# Minibinder substitutions against [ribosomal protein bS18]-alanine N-acetyltransferase

Target, the gammaproteobacterial [ribosomal protein bS18]-alanine N-acetyltransferase: MTSDDLLKVASIEKQSTAFPWSLKHFQDCLKAGHQAWVMCDSDQQIVCFTVVQKVVDELHLLNICVQRQQQGQGFGKTMLNHVIQHAKQLGSVLIVLEVRRSNAKAQSLYNKAGFNEMSVRRDYYPAKQGREDAILMGLDLDLLSLFGASS

Starting minibinder: MRLSAREALEKVAELGKQKRKGEITYRQAFEEFKKILAKTDLNPKDFFLYHLSLVAGDMERAARFREKLLQ

Computed backbone of the complex, before any changes:
């Protein structure tokens, strides 16, 4: 992901969630040196993106998004596997993320990848009617070999 | 060489506290956790979830796993 991608990435985010990141927030992430990737189809159209932050020996998955019309085709899983491999290359030992309690699809993806719930953060996210809890999840990369985690 | 369940739970609670204070990294806490786990008959998955809850600072969640592990 480069600065040239940001308008398209912000558009995908807006179409895929009611509470999108702003263009400025994406810009601030790149300026801060956070790592980010896009996935393109055969027509060079962005179908998925992610933004991650390295914090000591942890990797924080800040955003992962699949274009609304392209959901259900495995792009989210492919991007998540890329993040996991990148974390291993960095020598990170834990990946952490936050996900809306109502987002059963994303939670299922993370559970199948070997993420475990660590905590619930009450009323963390804005919602159309009040606020919504976040589930904090973690993937211990050393534990994957211990419990036979899927890649 | 063997630890009682209560001794093991206390040792892991101290690891979580040190991690939350920034005194140790996640890697350092997990390496010590594995040594403690090897000295117990505690369920490995529930004990790891106890450890993760403490790392996250969710003491209510940690207490529920502690209760389950002591049954």
């Amino acid at each position: 992901m480069t600065s040239d991608d940001l308008l398209k990435v912000a558009s995908i985010e807006k179409q895929s969630t009611a509470f999108p990141w702003s263009l400025k927030h994406f810009q601030d992430c790149l300026k801060a040196g956070h790592q980010a990737w896009v996935m393109c189809d055969s027509d060079q159209q962005i179908v998925c993106f992610t933004v991650v932050q390295k914090v000591v020996d942890e990797l924080h998955l800040l955003n992962i998004c699949v274009q609304r019309q392209q959901q259900g085709q495995g792009f989210g899983k492919t991007m998540l596997n890329h993040v996991i491999q990148h974390a291993k290359q960095l020598g990170s030992v834990l990946i952490v993320l936050e996900v809306r309690r109502s987002n059963a699809k994303a939670q299922s993806l993370y559970n199948k990848a070997g993420f475990n719930e660590m905590s619930v953060r009450r009323d963390y996210y804005p919602a159309k009617q009040g606020r919504e809890d976040a589930i904090l999840m973690g993937l211990d990369l050393d534990l994957l070999s211990l419990f036979g985690a899927s890649s | 060489m063997r630890l009682s369940a209560r001794e093991a739970l206390e040792k892991v609670a101290e690891l979580g506290k040190q991690k939350r204070k920034g005194e140790i990294t996640y890697r350092q806490a997990f390496e010590e956790f594995k040594k403690i786990l090897a000295k117990t008959d505690l369920n490995p998955k529930d004990f790891f979830l106890y450890h993760l809850s403490l790392v996250a600072g969710d003491m209510e969640r940690a207490a529920r796993f502690r209760e389950k592990l002591l049954q």

All structures and effects on binding described here are computed, not measured.

## Lys45Arg, Phe48Val and Arg61Gln

In the binder's helix 3, Lys45 grazes target Phe147, and Phe48 packs against target Asp140 and Leu143. Arg61, in helix 4, forms a salt bridge with target Glu117. Together, the substitutions are predicted to severely compromise affinity, so the starting design stays.

Val48 reaches target Leu143 and Phe147 but not Asp140, Arg45 brushes target Asn116, and Gln61 trades the salt bridge for a hydrogen bond to the target's Met118 backbone. Losing the aromatic ring is a plausible cost, though its share is not isolated.

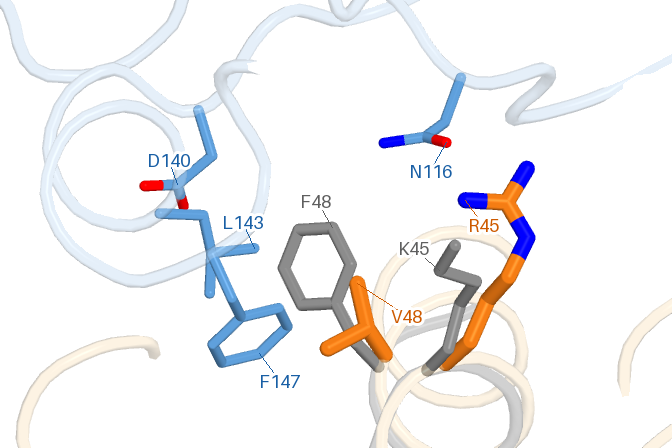
Phe48Val and Lys45Arg near target Asn116, Asp140, Leu143 and Phe147, with old side chains gray, new ones orange and target residues blue. These views use one predicted model apiece and draw its polar contacts as dashes; the text goes by what most predictions agree on, which may be fewer bonds.

## Ser53Pro

Binder Ser53, in helix 3, makes only glancing contact with target Met118. For this variant, predicted affinity rises, and it becomes the best design so far.

Pro53 is just as marginal a contact. The gains lie in helix 2, where Phe33 and Lys34 now pack against target Leu146 and Lys34 hydrogen-bonds to target Ser145. Proline restricts the backbone and may alter how the helices sit, so the benefit is probably indirect.

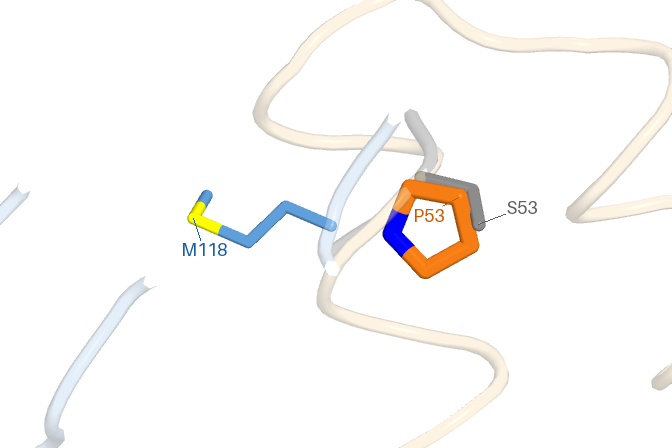
Ser53Pro beside target Met118.

## Lys19Arg

Lys19, in the binder's helix 1, forms a salt bridge with target Glu58. Here arginine lowers modeled binding relative to the best design so far and is not kept.

The salt bridge survives, while binder Pro44 loses its contact with target Phe147. The local contacts do not explain the decline.

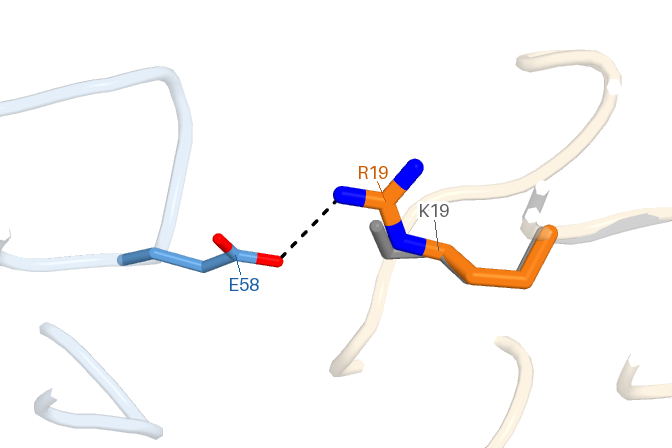
Lys19Arg beside target Glu58.

## Tyr26Leu, Phe30Gln and Asp58Gln

In the binder's helix 2, Tyr26 lies against target Glu58, Val93, Leu94 and Asp140, hydrogen-bonding to the last, and Phe30 covers target Asp140, Asp142 and Leu146. Binder Asp58, in a loop, hydrogen-bonds to target Ser119 and the Val120 backbone. Modeled together, the substitutions appear to impair binding greatly and are discarded.

The variant has no reliable placement on the target. Removing both rings and a charged anchor probably strips away too much, but no single substitution can be blamed.

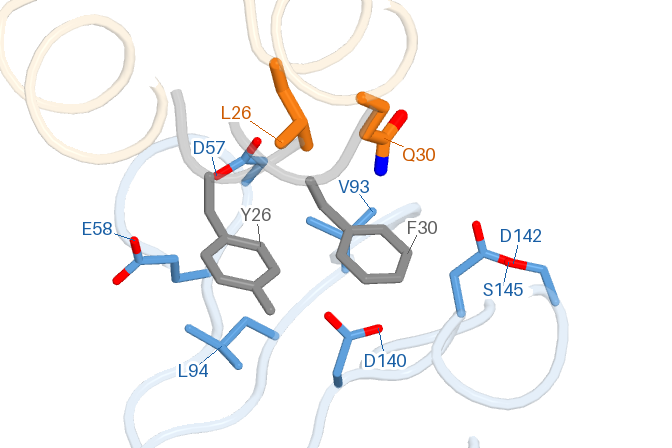
Phe30Gln and Tyr26Leu, laid onto the earlier design's pose, near target Glu58, Val93, Leu94, Asp140 and Asp142.

## Phe33Tyr

Binder Phe33, in helix 2, rests against target Leu146. The Phe33Tyr substitution is predicted to compromise affinity heavily, so phenylalanine stays.

Tyr33 makes no consistent target contact, and neighboring Lys34 loses its hydrogen bond to target Ser145. The added hydroxyl may be hard to accommodate in a nonpolar setting, disturbing this stretch of helix.

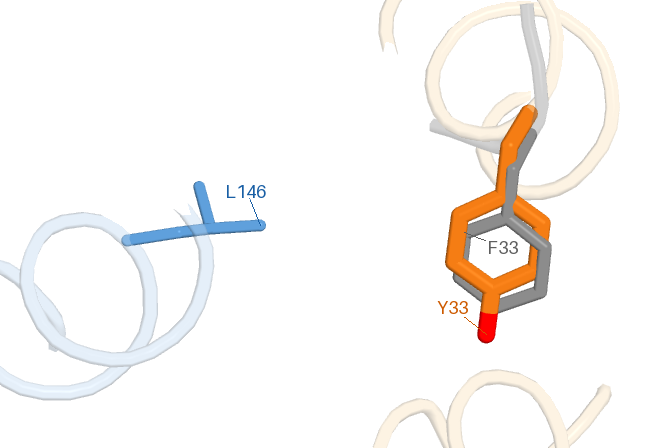
Phe33Tyr near target Leu146.

## Arg27Ile, Lys45Arg and Leu52Phe

Binder Arg27, in helix 2, packs against target Val93 and hydrogen-bonds to the target's Gly91 backbone, while its own backbone bonds to target Asp57. In helix 3, Lys45 skims target Asn116 and Phe147, and Leu52 packs against target Asn116 and Met118. Predicted affinity falls far below that of the best design so far, and the variant is dropped.

Ile27 loses the Gly91 bond, Arg45 remains peripheral, and Phe52 additionally reaches target Leu94 and Gly138. The binder shifts, separating Tyr26 from target Glu58 and Lys34 from target Ser145 and Leu146. The larger ring may contribute by displacing the binder.

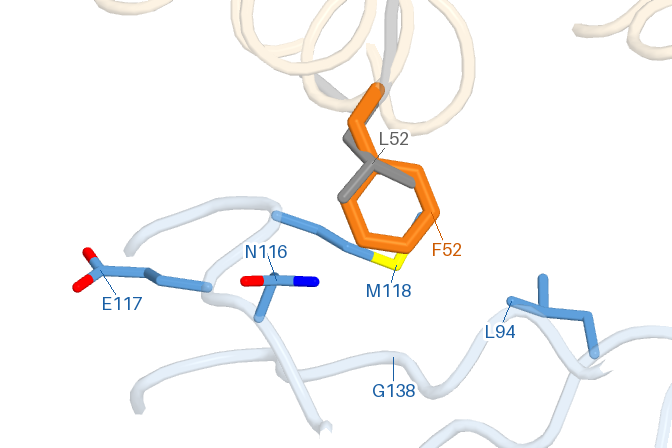
Leu52Phe among target Leu94, Asn116, Glu117, Met118 and Gly138.

## Leu52Ile

This variant swaps binder Leu52, which sits against target Asn116 and Met118, for its isomer. Here the substitution sharply lowers predicted binding and is not retained.

Ile52 keeps only the Met118 contact. Binder Lys34 also loses target Ser145, and Phe48 loses target Leu146. Isoleucine branches closer to the backbone, which suggests that shape matters here as well as hydrophobicity.

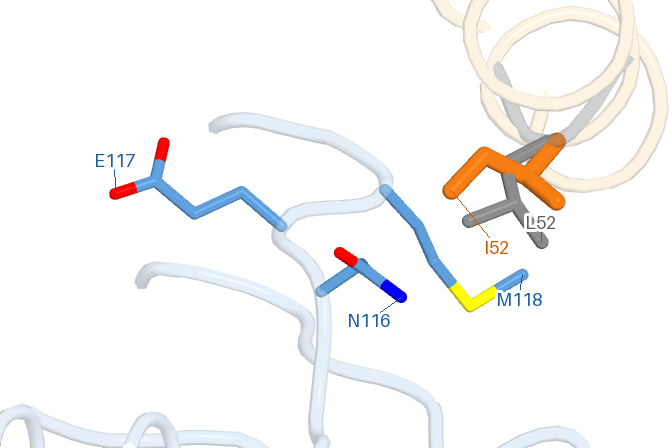
Leu52Ile near target Asn116, Glu117 and Met118.

## Arg6Glu, Pro44Lys and Arg61Met

Binder Arg6, in helix 1, has no persistent target contact. Pro44, in helix 3, packs against target Phe147, and Arg61 pairs with target Glu117. The modeled combination appears to enhance binding, and these substitutions join Pro53 in the best design so far.

Lys44 keeps the Phe147 contact and adds a hydrogen bond to the target's Leu146 backbone. Met61 gives up the salt bridge but lies along target Glu117, Met118 and Ser119, a strand its flexible, nonpolar chain may suit. Glu6 stays off the interface, and binder Phe48 loses target Leu146. The credit cannot be divided among the substitutions.

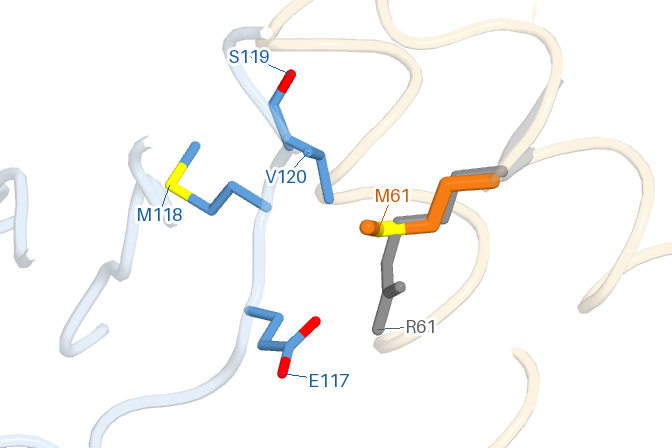
Arg61Met along target Glu117, Met118, Ser119 and Val120.

## Lys17Arg

Binder Lys17, in helix 1, makes no regular contact with the target. The Lys17Arg substitution is predicted to leave affinity about the same and is not carried forward.

Arg17 also stays clear of the target, so exchanging one positive side chain for another probably changes little.

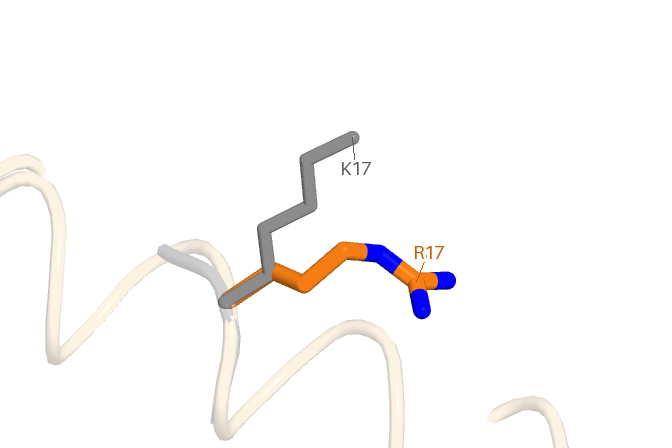
Lys17Arg, with no target residue close enough to draw.

## Phe30Tyr, Ala56Thr and Asp58Met

Binder Phe30 covers target Asp140, Asp142 and Leu146, Ala56 in helix 3 touches target Met118, and Asp58 bonds to target Ser119 and Val120. For this variant, predicted affinity falls steeply, leaving the best design so far unchanged.

No dependable binding arrangement emerges. Methionine cannot reproduce aspartate's hydrogen bonds, and the other substitutions add hydroxyls at packing positions. Any of these could contribute.

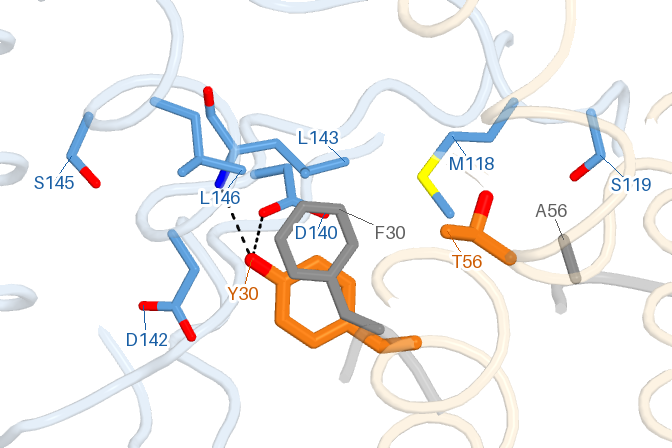
Phe30Tyr and Ala56Thr near target Met118, Ser119, Asp140, Asp142 and Leu146.

## Asp58Lys

This variant changes only binder Asp58, the loop residue bonded to target Ser119 and the Val120 backbone. Here lysine drastically lowers computed binding and is rejected.

The binder again lacks a credible docked position. A long, positive side chain probably cannot stand in for a short hydrogen-bond acceptor, and this change alone is enough to unsettle the predicted complex.

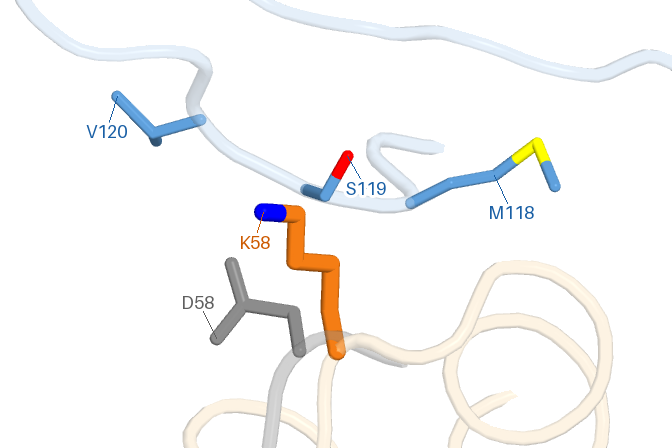
Asp58Lys near target Met118, Ser119 and Val120.

## Met59Phe

Binder Met59, in helix 4, has no lasting contact with the target. Modeled with phenylalanine here, the binder appears to bind about as well as before, and methionine stays.

Phe59 gains no target contact. Binder Val55 loses its packing against target Met118, apparently at little cost.

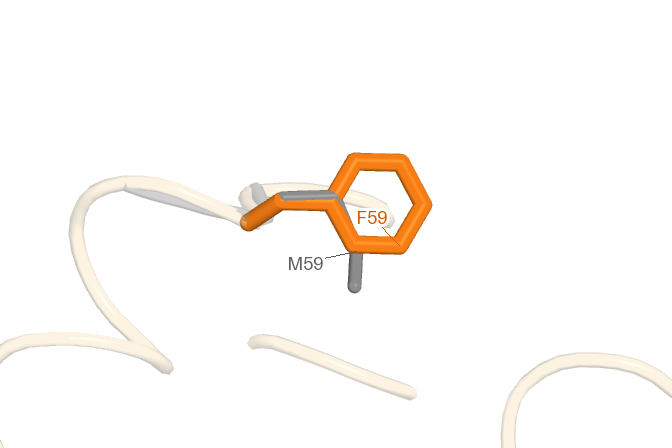
Met59Phe, with no target residue within drawing range.

## His51Phe

Binder His51, in helix 3, does not consistently touch the target. The His51Phe substitution has little effect on predicted affinity and is not adopted.

Phe51 does not engage the target either, which likely explains why the extra hydrophobicity brings nothing.

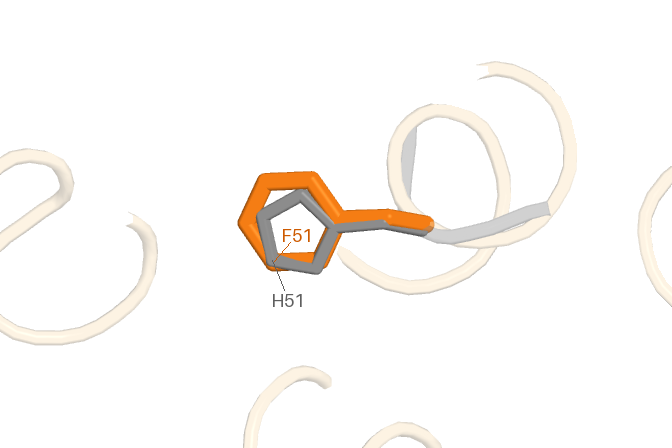
His51Phe, with no target residue near enough to show.

## Tyr26Ile, Lys44Phe and Phe48Glu

Binder Tyr26 spans target Glu58, Val93, Leu94 and Asp140. Lys44 engages target Leu146 and Phe147, and Phe48 packs against target Asp140 and Leu143. Predicted affinity falls a long way relative to the best design so far, so the variant is set aside.

Ile26 keeps only target Val93, Phe44 only target Phe147, and Glu48 only target Leu143. Binder Phe30 and Lys34 find new packing, but Lys19 loses its salt bridge, and Thr25 and Arg27 lose their hydrogen bonds to target Asp57. Lost aromatic packing and a new negative charge near target Asp140 are plausible causes, neither tested separately.

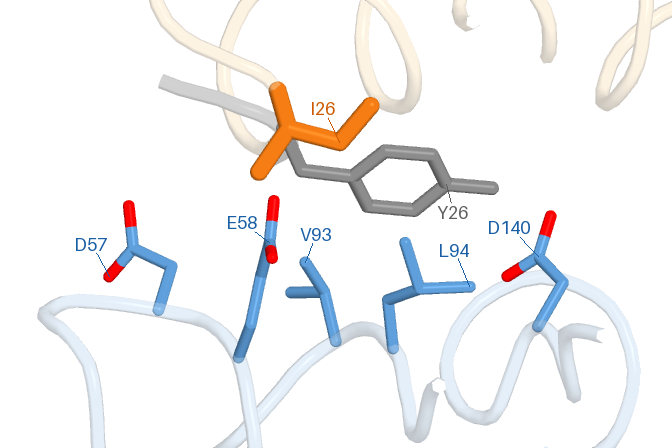
Tyr26Ile near target Asp57, Glu58, Val93, Leu94 and Asp140.

## Phe30Glu, Lys34Leu and Asp58Val

Binder Phe30 lies over target Asp140, Asp142 and Leu146, Lys34 also touches target Leu146, and Asp58 bonds to target Ser119 and Val120. Here the substitutions greatly lower predicted binding, and none is kept.

The binder's placement is too uncertain to assign contacts. Glu30 would face the target's aspartates with a like charge, and valine's side chain cannot hydrogen-bond, so there is more than one likely cause.

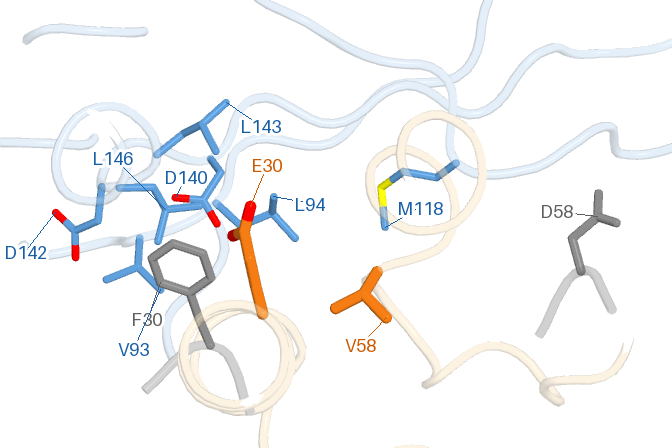
Phe30Glu and Asp58Val, laid onto the earlier design's pose, near target Met118, Asp140, Asp142 and Leu146.

## Phe48Trp

Binder Phe48 packs against target Asp140 and Leu143. Modeled alone, the change to tryptophan appears to impair binding severely, so phenylalanine remains.

Trp48 touches target Leu143 and Leu146, and binder Arg27 gains a salt bridge with target Asp142. Like valine and glutamate at this position, however, tryptophan loses the Asp140 contact. The site seems to fit a phenyl ring specifically.

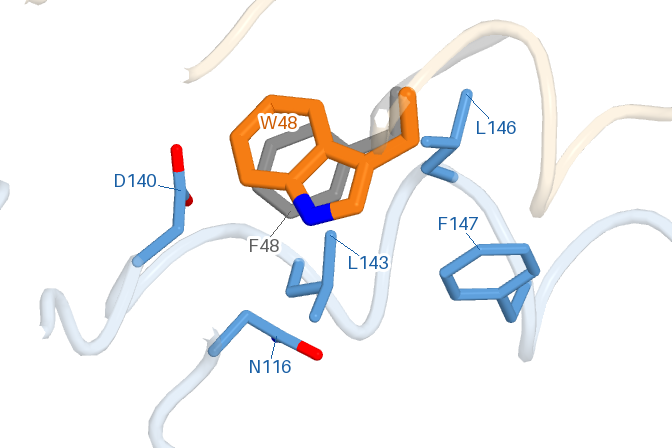
Phe48Trp among target Asn116, Asp140, Leu143, Leu146 and Phe147.

## Leu37Phe, Pro53Ser and Asp58Glu

Binder Leu37, in helix 2, packs against target Leu146, Pro53 grazes target Met118, and Asp58 bonds to target Ser119 and Val120. The substitutions are predicted to compromise affinity badly and are not carried forward.

No well-defined complex results. The variant undoes the favorable proline while enlarging contacting side chains elsewhere, and these effects cannot be separated.

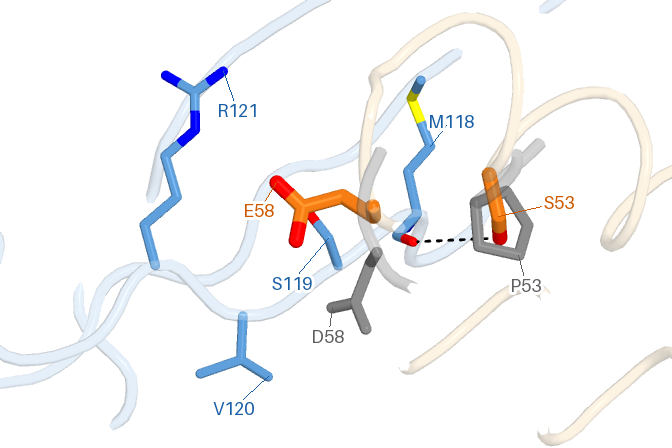
Asp58Glu and Pro53Ser near target Met118, Ser119, Val120 and Arg121.

## Leu52Phe

Binder Leu52, packed against target Asn116 and Met118, now becomes phenylalanine with no accompanying change. For this variant, predicted affinity falls markedly, and leucine stays.

Phe52 touches the same residues, but binder Tyr26 loses target Glu58, as it did in the earlier variant containing Phe52. The ring may nudge the binder out of place. Taken with the isoleucine result, this suggests a site closely matched to leucine.

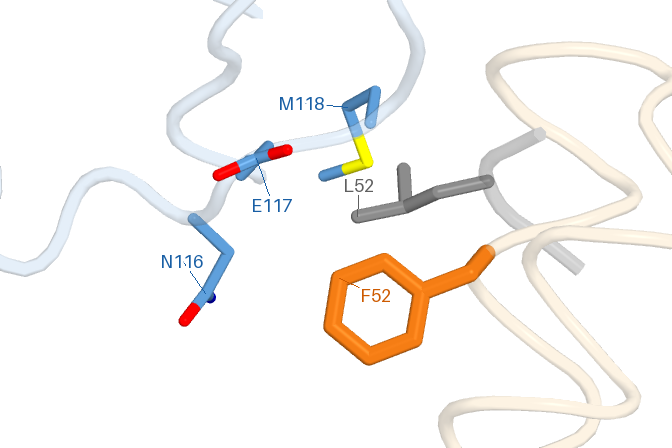
Leu52Phe beside target Asn116, Glu117 and Met118.

## Asp58Glu

Binder Asp58 bonds to target Ser119 and the Val120 backbone, and this substitution lengthens it by a methylene while keeping its charge. Here glutamate strongly lowers predicted binding and is not kept.

The glutamate still bonds to Ser119 but misses Val120. Binder Tyr26 gains a backbone hydrogen bond to target Asp57 yet loses target Glu58, and binder Val55 loses target Met118. Charge alone seems insufficient, and aspartate's short reach probably sets the loop's spacing.

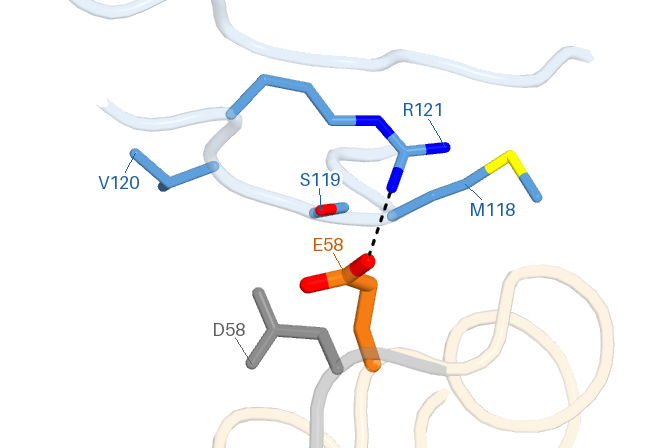
Asp58Glu near target Met118, Ser119, Val120 and Arg121.

## The resulting design

The best design overall carries Arg6Glu, Pro44Lys, Ser53Pro and Arg61Met. It is predicted to bind far better than the starting design, with a confidently modeled interface.

Final sequence: MRLSAEEALEKVAELGKQKRKGEITYRQAFEEFKKILAKTDLNKKDFFLYHLPLVAGDMEMAARFREKLLQ

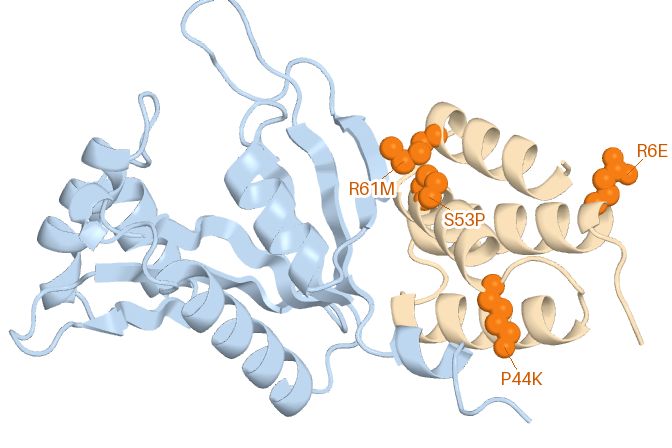
The whole final complex, with the target pale blue, the binder pale orange and side chains that differ from the start as orange spheres.

## What the predictions favor against this target

Along the target's Asn116 to Val120 stretch, the predictions favor closely fitted side chains. Binder position 58 needs aspartate to bond to target Ser119 and Val120, and position 52 needs leucine against target Asn116 and Met118. Pro53 appears to help indirectly. Met61 lies along the same stretch, though its benefit is seen only together with Glu6 and Lys44.

Around target Asp140, the favored binder residues are aromatic: Tyr26, Phe30 and Phe48. The evidence is firmest for Phe48, since the others were changed only in combinations. Binder Lys34, Leu37 and Lys44 cover target Leu146 and Phe147, and position 33 prefers phenylalanine to tyrosine. Near target Asp57 and Glu58, the favored design keeps the hydrogen bonds of binder Thr25 and Arg27, with lysine preferred to arginine for the salt bridge at position 19.

The predictions argue against changing size or branching at binder positions 48, 52 and 58, even conservatively, and more tentatively against placing acidic residues near target Asp140 and Asp142. The substitutions tried at positions 17, 51 and 59, which make no steady target contact, offer no predicted gain.